The nanobody covered a surface of Immunity protein 8, from Eubacteriales, formed by several strands and their neighbouring loops. Aromatic and aliphatic side chains lay across this surface, with acidic residues among and around them.

Target sequence: MEDIFYLSTKKINVKDINKIAEKVNVKSTFIPKTLDVLEIEYCDGITASWFNMSLCEFQEPEDEKFLNDNKIEAVFCISHHPRNLKIIMPHIKNVLKEYGGWIGNDNEKFQPWFNLENIESFEYQI

Starting nanobody: EVQLVESGGGLVQAGGSLRLSCVASGITLDNNWNAWYRQPPGNERDWVATIHKKYKMYADSVKGRFTVSRDNAKNTLYLQMNSLEPEDTATYYCWDFYNKIWGQGTLVTVSS

Predicted structure:
Amino acid sequence: MEDIFYLSTKKINVKDINKIAEKVNVKSTFIPKTLDVLEIEYCDGITASWFNMSLCEFQEPEDEKFLNDNKIEAVFCISHHPRNLKIIMPHIKNVLKEYGGWIGNDNEKFQPWFNLENIESFEYQI
Amino acid sequence: EVQLVESGGGLVQAGGSLRLSCVASGITLDNNWNAWYRQPPGNERDWVATIHKKYKMYADSVKGRFTVSRDNAKNTLYLQMNSLEPEDTATYYCWDFYNKIWGQGTLVTVSS
């Protein structure tokens, strides 16, 4: 499993992400009571989990400053199998279209990160 | 074969500290999503803290007093509880998201 991040200036919860999943006709979704996470099966055997990390205490000062300077109100960690990222991309693009924001990586300041305008130059982290 | 076992609970005076442990067997905790929950007497389980890699999250009621951590070499999840209050009295459970398993719980009682 690998992680990428979705960041937005809008207050977004797992139900908002799920509404977009429905638009792209994923096979199934589940929101458990135990964690603030959206579990998705995109098609047979192709799954990902969107963990709501908006309450996270970011320990790196540069990450915290970055989030504050850009007025980030929502942070999601998308845990996925590396081979599945191309199948997940339609959902991601529709989330970016609806709520704006960025896809980032598990690095300092979430670098590199991409918005809807340059998402197609996004390098897949496999 | 996959098992989580909590320990470190007990009776403590208000203002005191306890450290809870959750030892995993049959799985590796590294790179997993793990959480602590608590169930006060007569109530539902409430989320306390989550850890994933370097990322940590806390419920508002414990922020600044509790610290979640993980020792990957010992395959053990920890909850350091400081400045304990009577309202912290509960059975504490660890949770592993990937394997969908709970521990059996450890009781913490905080007296006034």
């Amino acid at each position: 499993m690998e992680d990428i991040f979705y960041l937005s200036t809008k207050k977004i919860n797992v139900k908002d992400i799920n509404k977009i999943a429905e638009k792209v006709n994923v096979k199934s979704t589940f929101i458990p009571k135990t964690l603030d996470v959206l579990e998705i099966e995109y098609c047979d055997g192709i799954t990902a989990s969107w963990f709501n990390m908006s309450l996270c205490e970011f320990q790196e000062p540069e990450d915290e400053k970055f989030l504050n300077d850009n007025k980030i109100e929502a942070v999601f960690c998308i845990s996925h199998h590396p081979r599945n990222l191309k199948i997940i991309m339609p959902h991601i693009k529709n989330v970016l279209k609806e709520y704006g924001g960025w896809i980032g990586n598990d690095n300092e300041k979430f670098q590199p990160w991409f918005n809807l305008e340059n998402i197609e130059s996004f390098e897949y982290q496999i | 074969e996959v098992q989580l076992v909590e320990s470190g609970g007990g009776l403590v005076q208000a203002g005191g500290s306890l450290r809870l442990s959750c030892v995993a067997s049959g799985i590796t905790l590294d790179n997993n999503w793990n959480a602590w929950y608590r169930q006060p007497p007569g109530n539902e389980r409430d989320w306390v803290a989550t850890i994933h890699k370097k990322y940590k999250m806390y419920a508002d009621s414990v922020k600044g007093r509790f610290t979640v951590s993980r020792d990957n070499a010992k395959n053990t999840l920890y909850l350091q509880m400081n400045s304990l209050e009577p309202e912290d009295t509960a059975t504490y459970y660890c949770w592993d998201f990937y394997n969908k398993i709970w521990g059996q719980g450890t009781l913490v009682t905080v007296s006034s």

All structures and binding outcomes were computed with a model, and none was measured. Numbering is sequential along each chain rather than by an antibody scheme, and residues belong to the nanobody unless assigned to the target. Each trial was made from, and compared with, the best design so far, called the reference.

## Trial 1: positions 54, 57 and 98

Mutating lysine 54 to arginine, methionine 57 to phenylalanine and tyrosine 98 to leucine increased predicted affinity. In CDR2, the salt bridge from position 54 moved from target Asp63 to Asp106, while Phe57 took over methionine's contacts with target Met53, Leu55 and Cys56. In CDR3, Leu98 lost tyrosine's contact with target Met1. This trial could not separate their contributions, and all three were carried into the new reference.

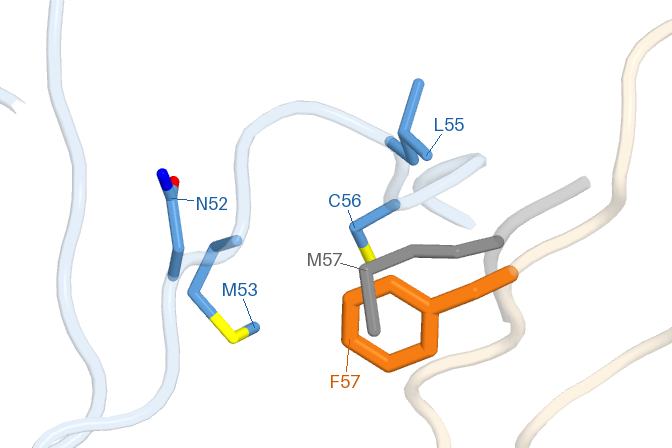
Methionine 57 to phenylalanine beside target Met53, Leu55 and Cys56, with the old side chain gray, the new one orange and target residues blue. Only one of the repeated predictions is pictured each time, with dashes for its possible hydrogen bonds; the discussion ignores those that don't recur across predictions.

## Trial 2: positions 33, 52 and 54

With tryptophan 33 to tyrosine, histidine 52 to lysine and arginine 54 to histidine, the nanobody was far less likely to bind, by the model. No reliable complex emerged. In the reference, Trp33 of CDR1 had rested on target Phe51 and Cys77 and hydrogen-bonded to Ser79, while His52 and Arg54 engaged target Asp3 and Asp106, respectively. Any of these may have been missed.

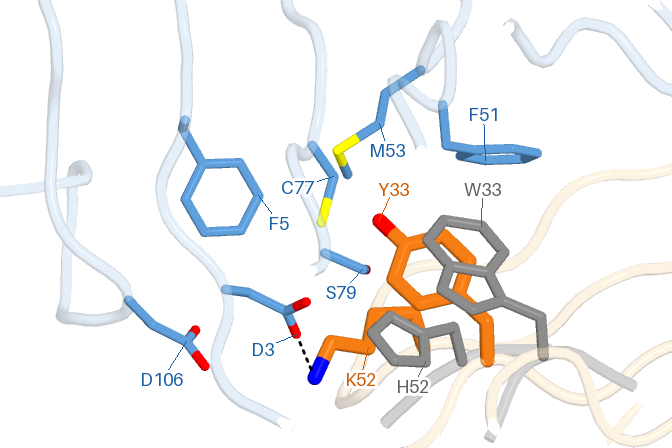
Tryptophan 33 to tyrosine and histidine 52 to lysine, near target Asp3, Phe51, Cys77 and Ser79.

## Trial 3: position 57

Reverting phenylalanine 57 to methionine lowered predicted affinity. Methionine reached the same target residues, Met53, Leu55 and Cys56, although the distant Phe97 lost part of its packing. The broad, rigid ring probably covered this hydrophobic patch better than a flexible chain did.

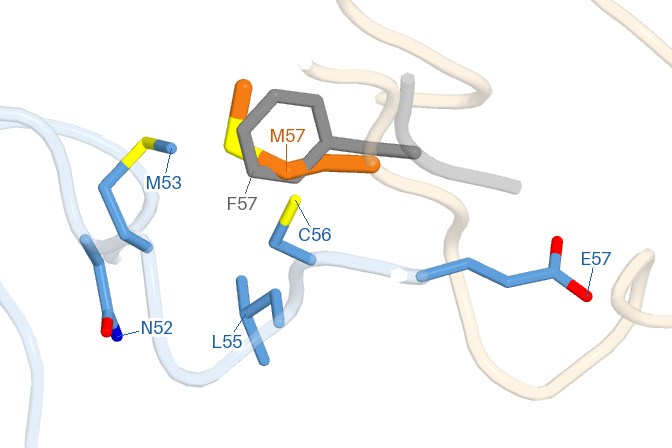
Phenylalanine 57 to methionine, against target Met53, Leu55 and Cys56.

## Trial 4: positions 50, 56 and 97

Threonine 50 to phenylalanine, lysine 56 to threonine and phenylalanine 97 to threonine greatly reduced predicted binding. Phe50 gained packing against target Leu35, and Thr56 kept the backbone hydrogen bond to target Glu57. Thr97, however, only grazed target Glu39, where phenylalanine had spanned Leu35, Val37, Glu39, Ser49 and Phe51. Lys100 also lost its salt bridge to target Glu39. These CDR3 losses offered a plausible explanation.

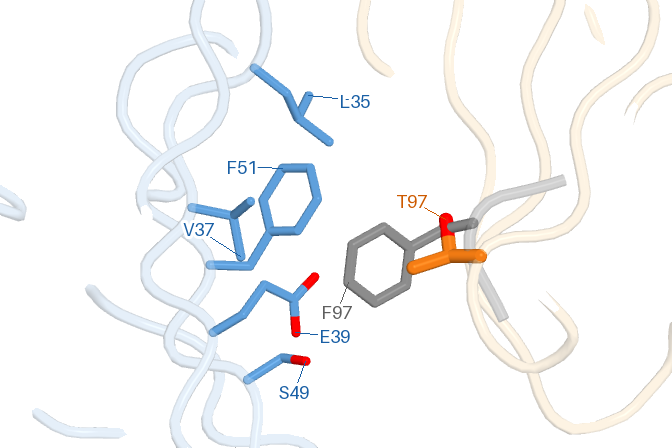
Phenylalanine 97 to threonine, facing target Leu35, Val37, Glu39 and Phe51.

## Trial 5: positions 55, 57 and 58

Predicted affinity decreased with tyrosine 55 to phenylalanine, phenylalanine 57 to valine and tyrosine 58 to methionine. Phe55 stayed against target Phe5, Met53, Cys56 and Phe58 but lacked the hydroxyl that had bonded to Asp106. Neither Val57 nor Met58 maintained contact with the target, so the cost may have been shared.

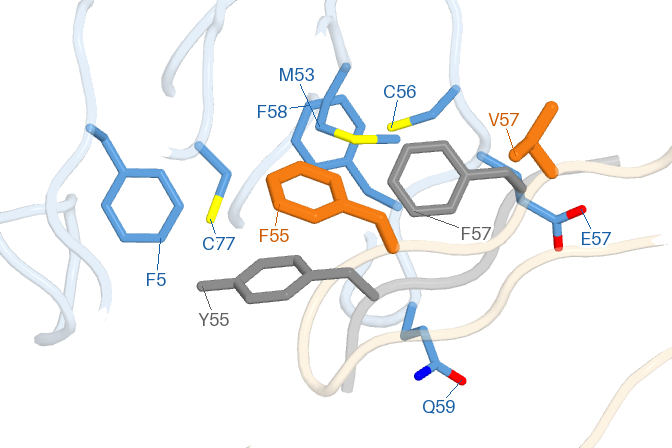
Tyrosine 55 to phenylalanine and phenylalanine 57 to valine, near target Phe5, Met53, Cys56 and Phe58.

## Trial 6: position 97

Phenylalanine 97 to isoleucine improved predicted binding, and the variant became the reference. Isoleucine retained only the hydrophobic contacts with target Leu35 and Phe51. Meanwhile, Leu98 reached target Phe51 and framework Tyr37 gained a hydrogen bond to target Thr34. The benefit may therefore have come from neighbours settling more closely.

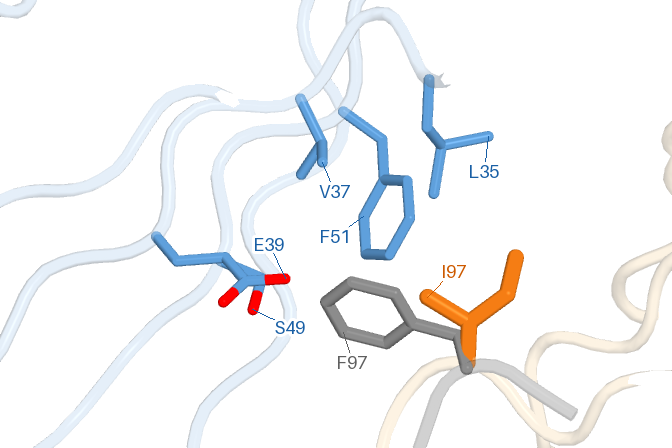
Phenylalanine 97 to isoleucine, beside target Leu35 and Phe51.

## Trial 7: positions 55, 56 and 100

Combining tyrosine 55 to tryptophan, lysine 56 to arginine and lysine 100 to glycine gave much lower predicted affinity. Trp55 lost tyrosine's contact with target Cys56 and its hydrogen bond to Asp106, while glycine removed the salt bridge to target Glu39. Arg56 preserved the backbone bond, leaving the other two mutations as the likelier causes.

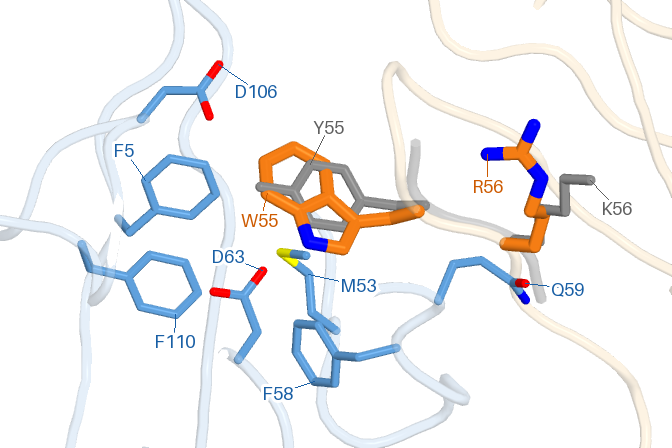
Tyrosine 55 to tryptophan and lysine 56 to arginine, near target Phe5, Met53, Phe58 and Asp106.

## Trial 8: positions 54, 57 and 97

Arginine 54 to lysine, phenylalanine 57 to methionine and isoleucine 97 to histidine made binding less likely, by the model. Arg54 had bridged target Asp63 and Asp106 in this reference, and lysine kept only the bridge to Asp63. His97 preserved isoleucine's packing and added a hydrogen bond to target Glu39. Since Met57 had been unfavourable alone, it may have accounted for the decrease.

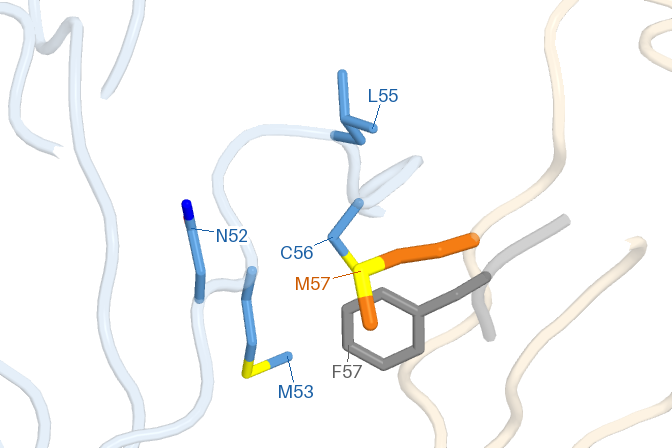
Phenylalanine 57 to methionine, alongside target Asn52, Met53, Leu55 and Cys56.

## Trial 9: position 33

Predicted affinity fell sharply on mutating tryptophan 33 to phenylalanine. The smaller ring still met target Phe51 and Cys77 but could not hydrogen-bond to Ser79. This isolated change suggested that the site needed the indole's NH donor, its larger surface, or both.

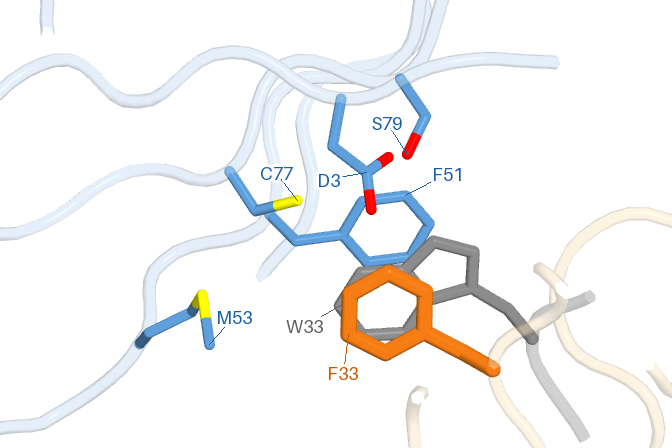
Tryptophan 33 to phenylalanine, facing target Phe51, Cys77 and Ser79.

## Trial 10: positions 54, 57 and 98

Arginine 54 to serine, phenylalanine 57 to methionine and leucine 98 to valine markedly reduced predicted binding. Short, uncharged Ser54 gave up the salt bridges to target Asp63 and Asp106. Met57 missed target Leu55, and Val98 fell short of target Met1 and Phe51. Losses of charge pairing and packing probably added together.

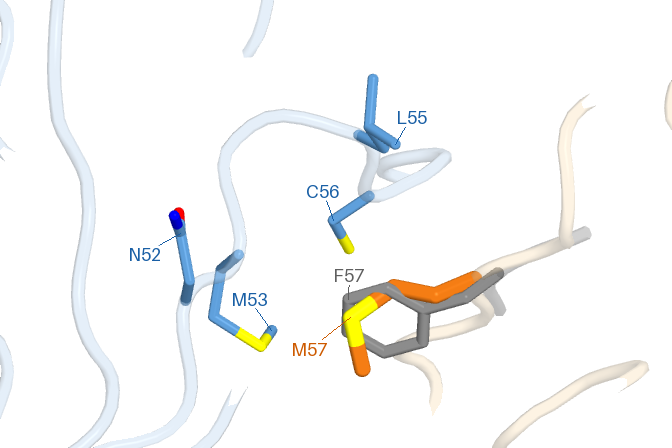
Phenylalanine 57 to methionine, near target Met53, Leu55 and Cys56.

## Trial 11: position 98

With leucine 98 to tryptophan, predicted affinity was lower. The indole kept contact with target Met1 but exchanged Phe51 for the more polar Ser79 and His81, and Tyr37 lost its bond to the backbone of target Thr34. Leucine's smaller side chain apparently fitted better beside target Phe51.

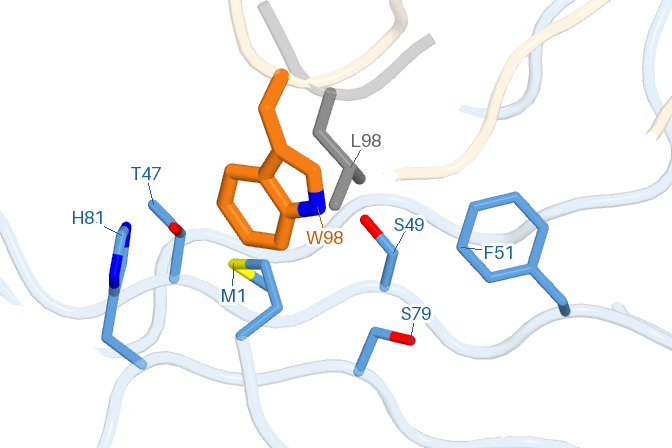
Leucine 98 to tryptophan, among target Met1, Phe51, Ser79 and His81.

## Trial 12: position 55

Tyrosine 55 to threonine caused a large decrease in predicted affinity. Threonine still touched target Met53 and Cys56 and bonded to the backbone of Glu57, but no longer reached Phe5, Phe58 or Asp106. Framework contacts at Tyr37 and Trp47 also shifted. A small hydroxyl-bearing residue seemed unable to replace a ring that filled the hydrophobic site and carried its hydroxyl to the aspartate.

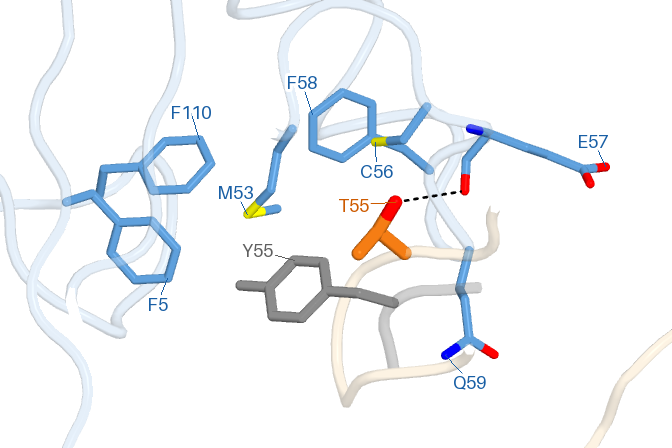
Tyrosine 55 to threonine, near target Phe5, Met53, Cys56 and Phe58.

## Trial 13: positions 56, 57 and 97

The variant with lysine 56 to leucine, phenylalanine 57 to valine and isoleucine 97 to methionine was much less likely to bind, by the model. Leu56 kept the backbone bond and touched target Gln59, but Val57 retained only target Cys56 and Met97 only target Phe51. Tyr37 also left target Thr34. Thinner packing across the interface was the probable cause.

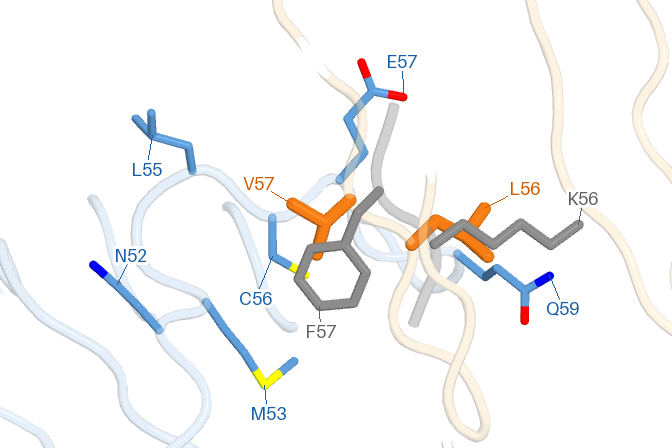
Lysine 56 to leucine and phenylalanine 57 to valine, along target Leu55, Cys56, Glu57 and Gln59.

## Trial 14: positions 53, 55 and 100

Lysine 53 to methionine, tyrosine 55 to histidine and lysine 100 to methionine left predicted binding greatly reduced. The model could not place the nanobody with confidence. The mutations removed the charges that had paired with target Asp3, Asp106 and Glu39 and shrank the ring at position 55, but their separate effects remained unknown.

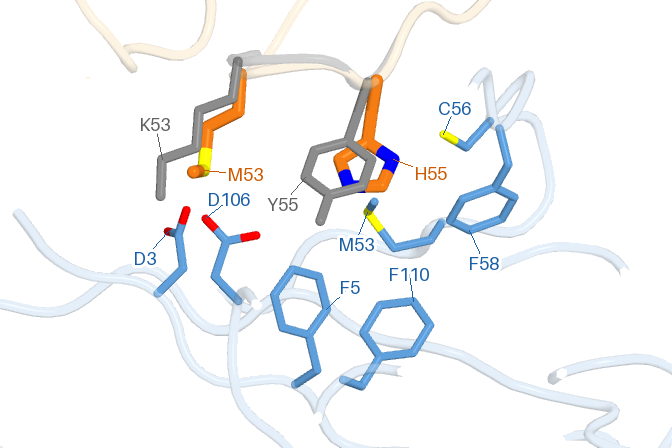
Tyrosine 55 to histidine and lysine 53 to methionine, laid onto the reference pose near target Asp3, Phe5, Phe58 and Asp106.

## Trial 15: position 97

Predicted binding was essentially unchanged by isoleucine 97 to tyrosine, so isoleucine was retained. Tyrosine extended the packing to target Val37 and Glu39 and hydrogen-bonded to Glu39 and Ser49. However, Leu98 lost its target contacts and Tyr37 lost a hydrogen bond to target Thr34, which may have cancelled the gains.

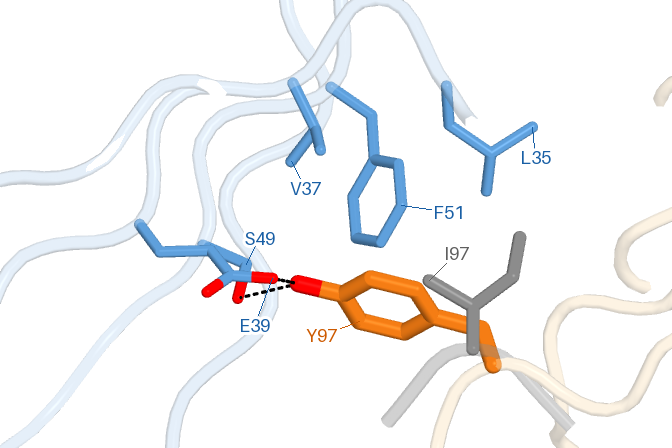
Isoleucine 97 to tyrosine, facing target Leu35, Glu39, Ser49 and Phe51.

## Trial 16: positions 34, 56 and 58

Asparagine 34 to threonine, lysine 56 to valine and tyrosine 58 to arginine gave higher predicted affinity, and all entered the reference. Position 34 made no lasting target contact in either form, and Val56 kept the backbone bond to target Glu57. Where tyrosine had only leaned against that glutamate, Arg58 added a salt bridge and a backbone hydrogen bond. This pairing was a plausible source of the gain, though it was not tested alone.

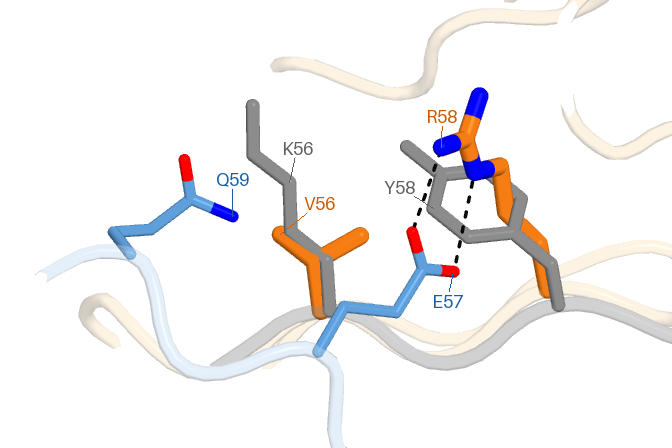
Lysine 56 to valine and tyrosine 58 to arginine, beside target Glu57 and Gln59.

## Trial 17: positions 55, 58 and 98

A steep decrease in predicted affinity followed tyrosine 55 to phenylalanine, arginine 58 to lysine and leucine 98 to tyrosine. Phe55 lost target Cys56 and the bond to Asp106, and Lys58 only brushed target Glu57 despite its positive charge. Tyr98 exchanged target Phe51 for Ser79, where a new hydrogen bond apparently failed to offset the losses.

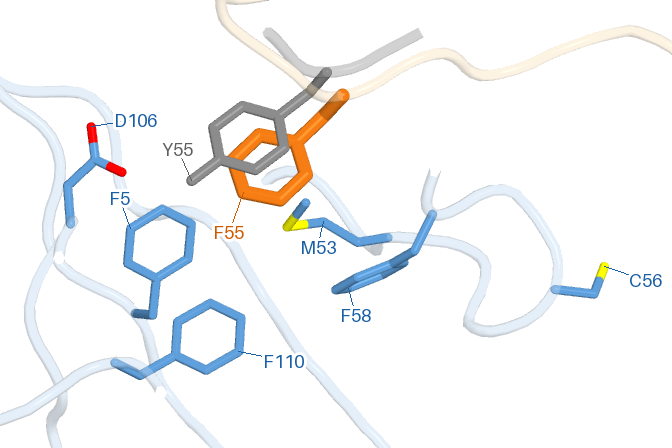
Tyrosine 55 to phenylalanine, near target Phe5, Cys56, Phe58 and Asp106.

## Trial 18: position 56

Valine 56 to histidine left predicted affinity about the same, and valine stayed. Histidine added contact with target Gln59 and kept the bond to target Glu57. Because that bond joined the two backbones, the side chain probably mattered little.

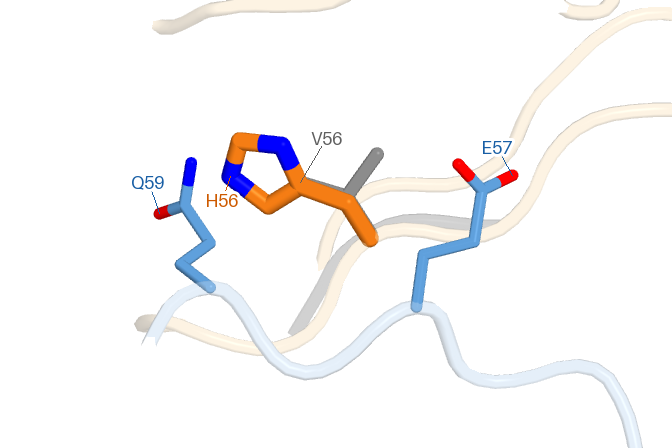
Valine 56 to histidine, beside target Glu57 and Gln59.

## Trial 19: positions 53, 55 and 56

With lysine 53 to arginine, tyrosine 55 to lysine and valine 56 to glutamate, binding was far less likely, by the model. No dependable arrangement of the complex was found. Lys55 would have put a charge in tyrosine's hydrophobic site, and Glu56 an acid near target Glu57. Either may have contributed, as may the bulkier Arg53.

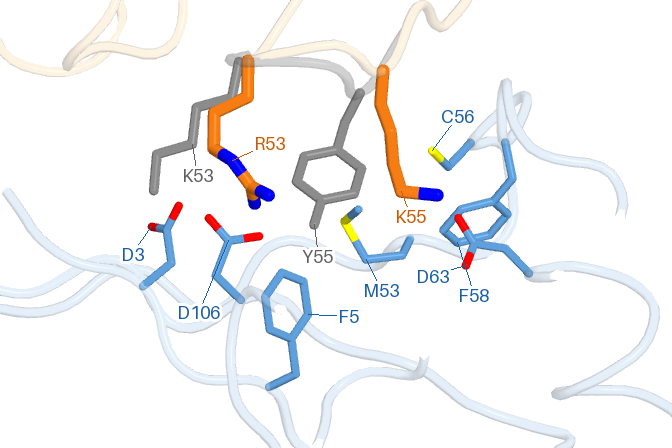
Tyrosine 55 to lysine and lysine 53 to arginine, laid onto the reference pose near target Asp3, Phe5, Phe58 and Asp106.

## The final design and the target's preferences

The best design came from trial 16 and retained the mutations of trials 1 and 6. Its predicted affinity was far higher than that of the starting nanobody, and its interface was modelled with confidence.

Final nanobody: EVQLVESGGGLVQAGGSLRLSCVASGITLDNNWTAWYRQPPGNERDWVATIHKRYVFRADSVKGRFTVSRDNAKNTLYLQMNSLEPEDTATYYCWDILNKIWGQGTLVTVSS

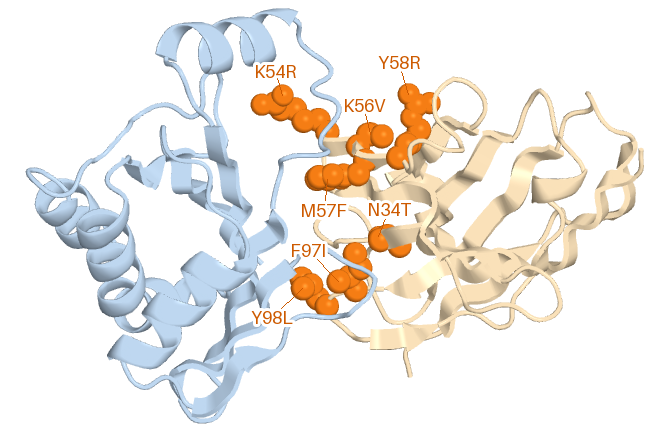
The whole final complex, with the target pale blue, the nanobody pale orange and side chains that differ from the start as orange spheres.

The predictions favoured aromatic residues over the target's hydrophobic surface: Trp33 on target Phe51 and Cys77 with a bond to Ser79, Tyr55 against target Phe5 and Phe58 with a bond to Asp106, and Phe57 on target Met53, Leu55 and Cys56. In CDR3, they favoured isoleucine or tyrosine at position 97, over target Leu35 and Phe51, with leucine at 98. Position 56 bonded through its backbone and accepted valine or histidine, while framework Tyr37 and Trp47 met target Thr34 and Leu55, respectively.

Around this core, the model favoured partners for the target's acids, although the evidence came only from combined mutations. His52 bonded to target Asp3, Lys53 paired with target Asp3 and Asp106, Arg54 with target Asp63, Arg58 with target Glu57, and Lys100 with target Glu39. The changes to avoid, by these predictions, were shrinking the side chains at 33, 55 or 57, placing tryptophan at 98 and, less certainly, removing the hydroxyl of Tyr55 or the positive charges that faced the target's acidic residues.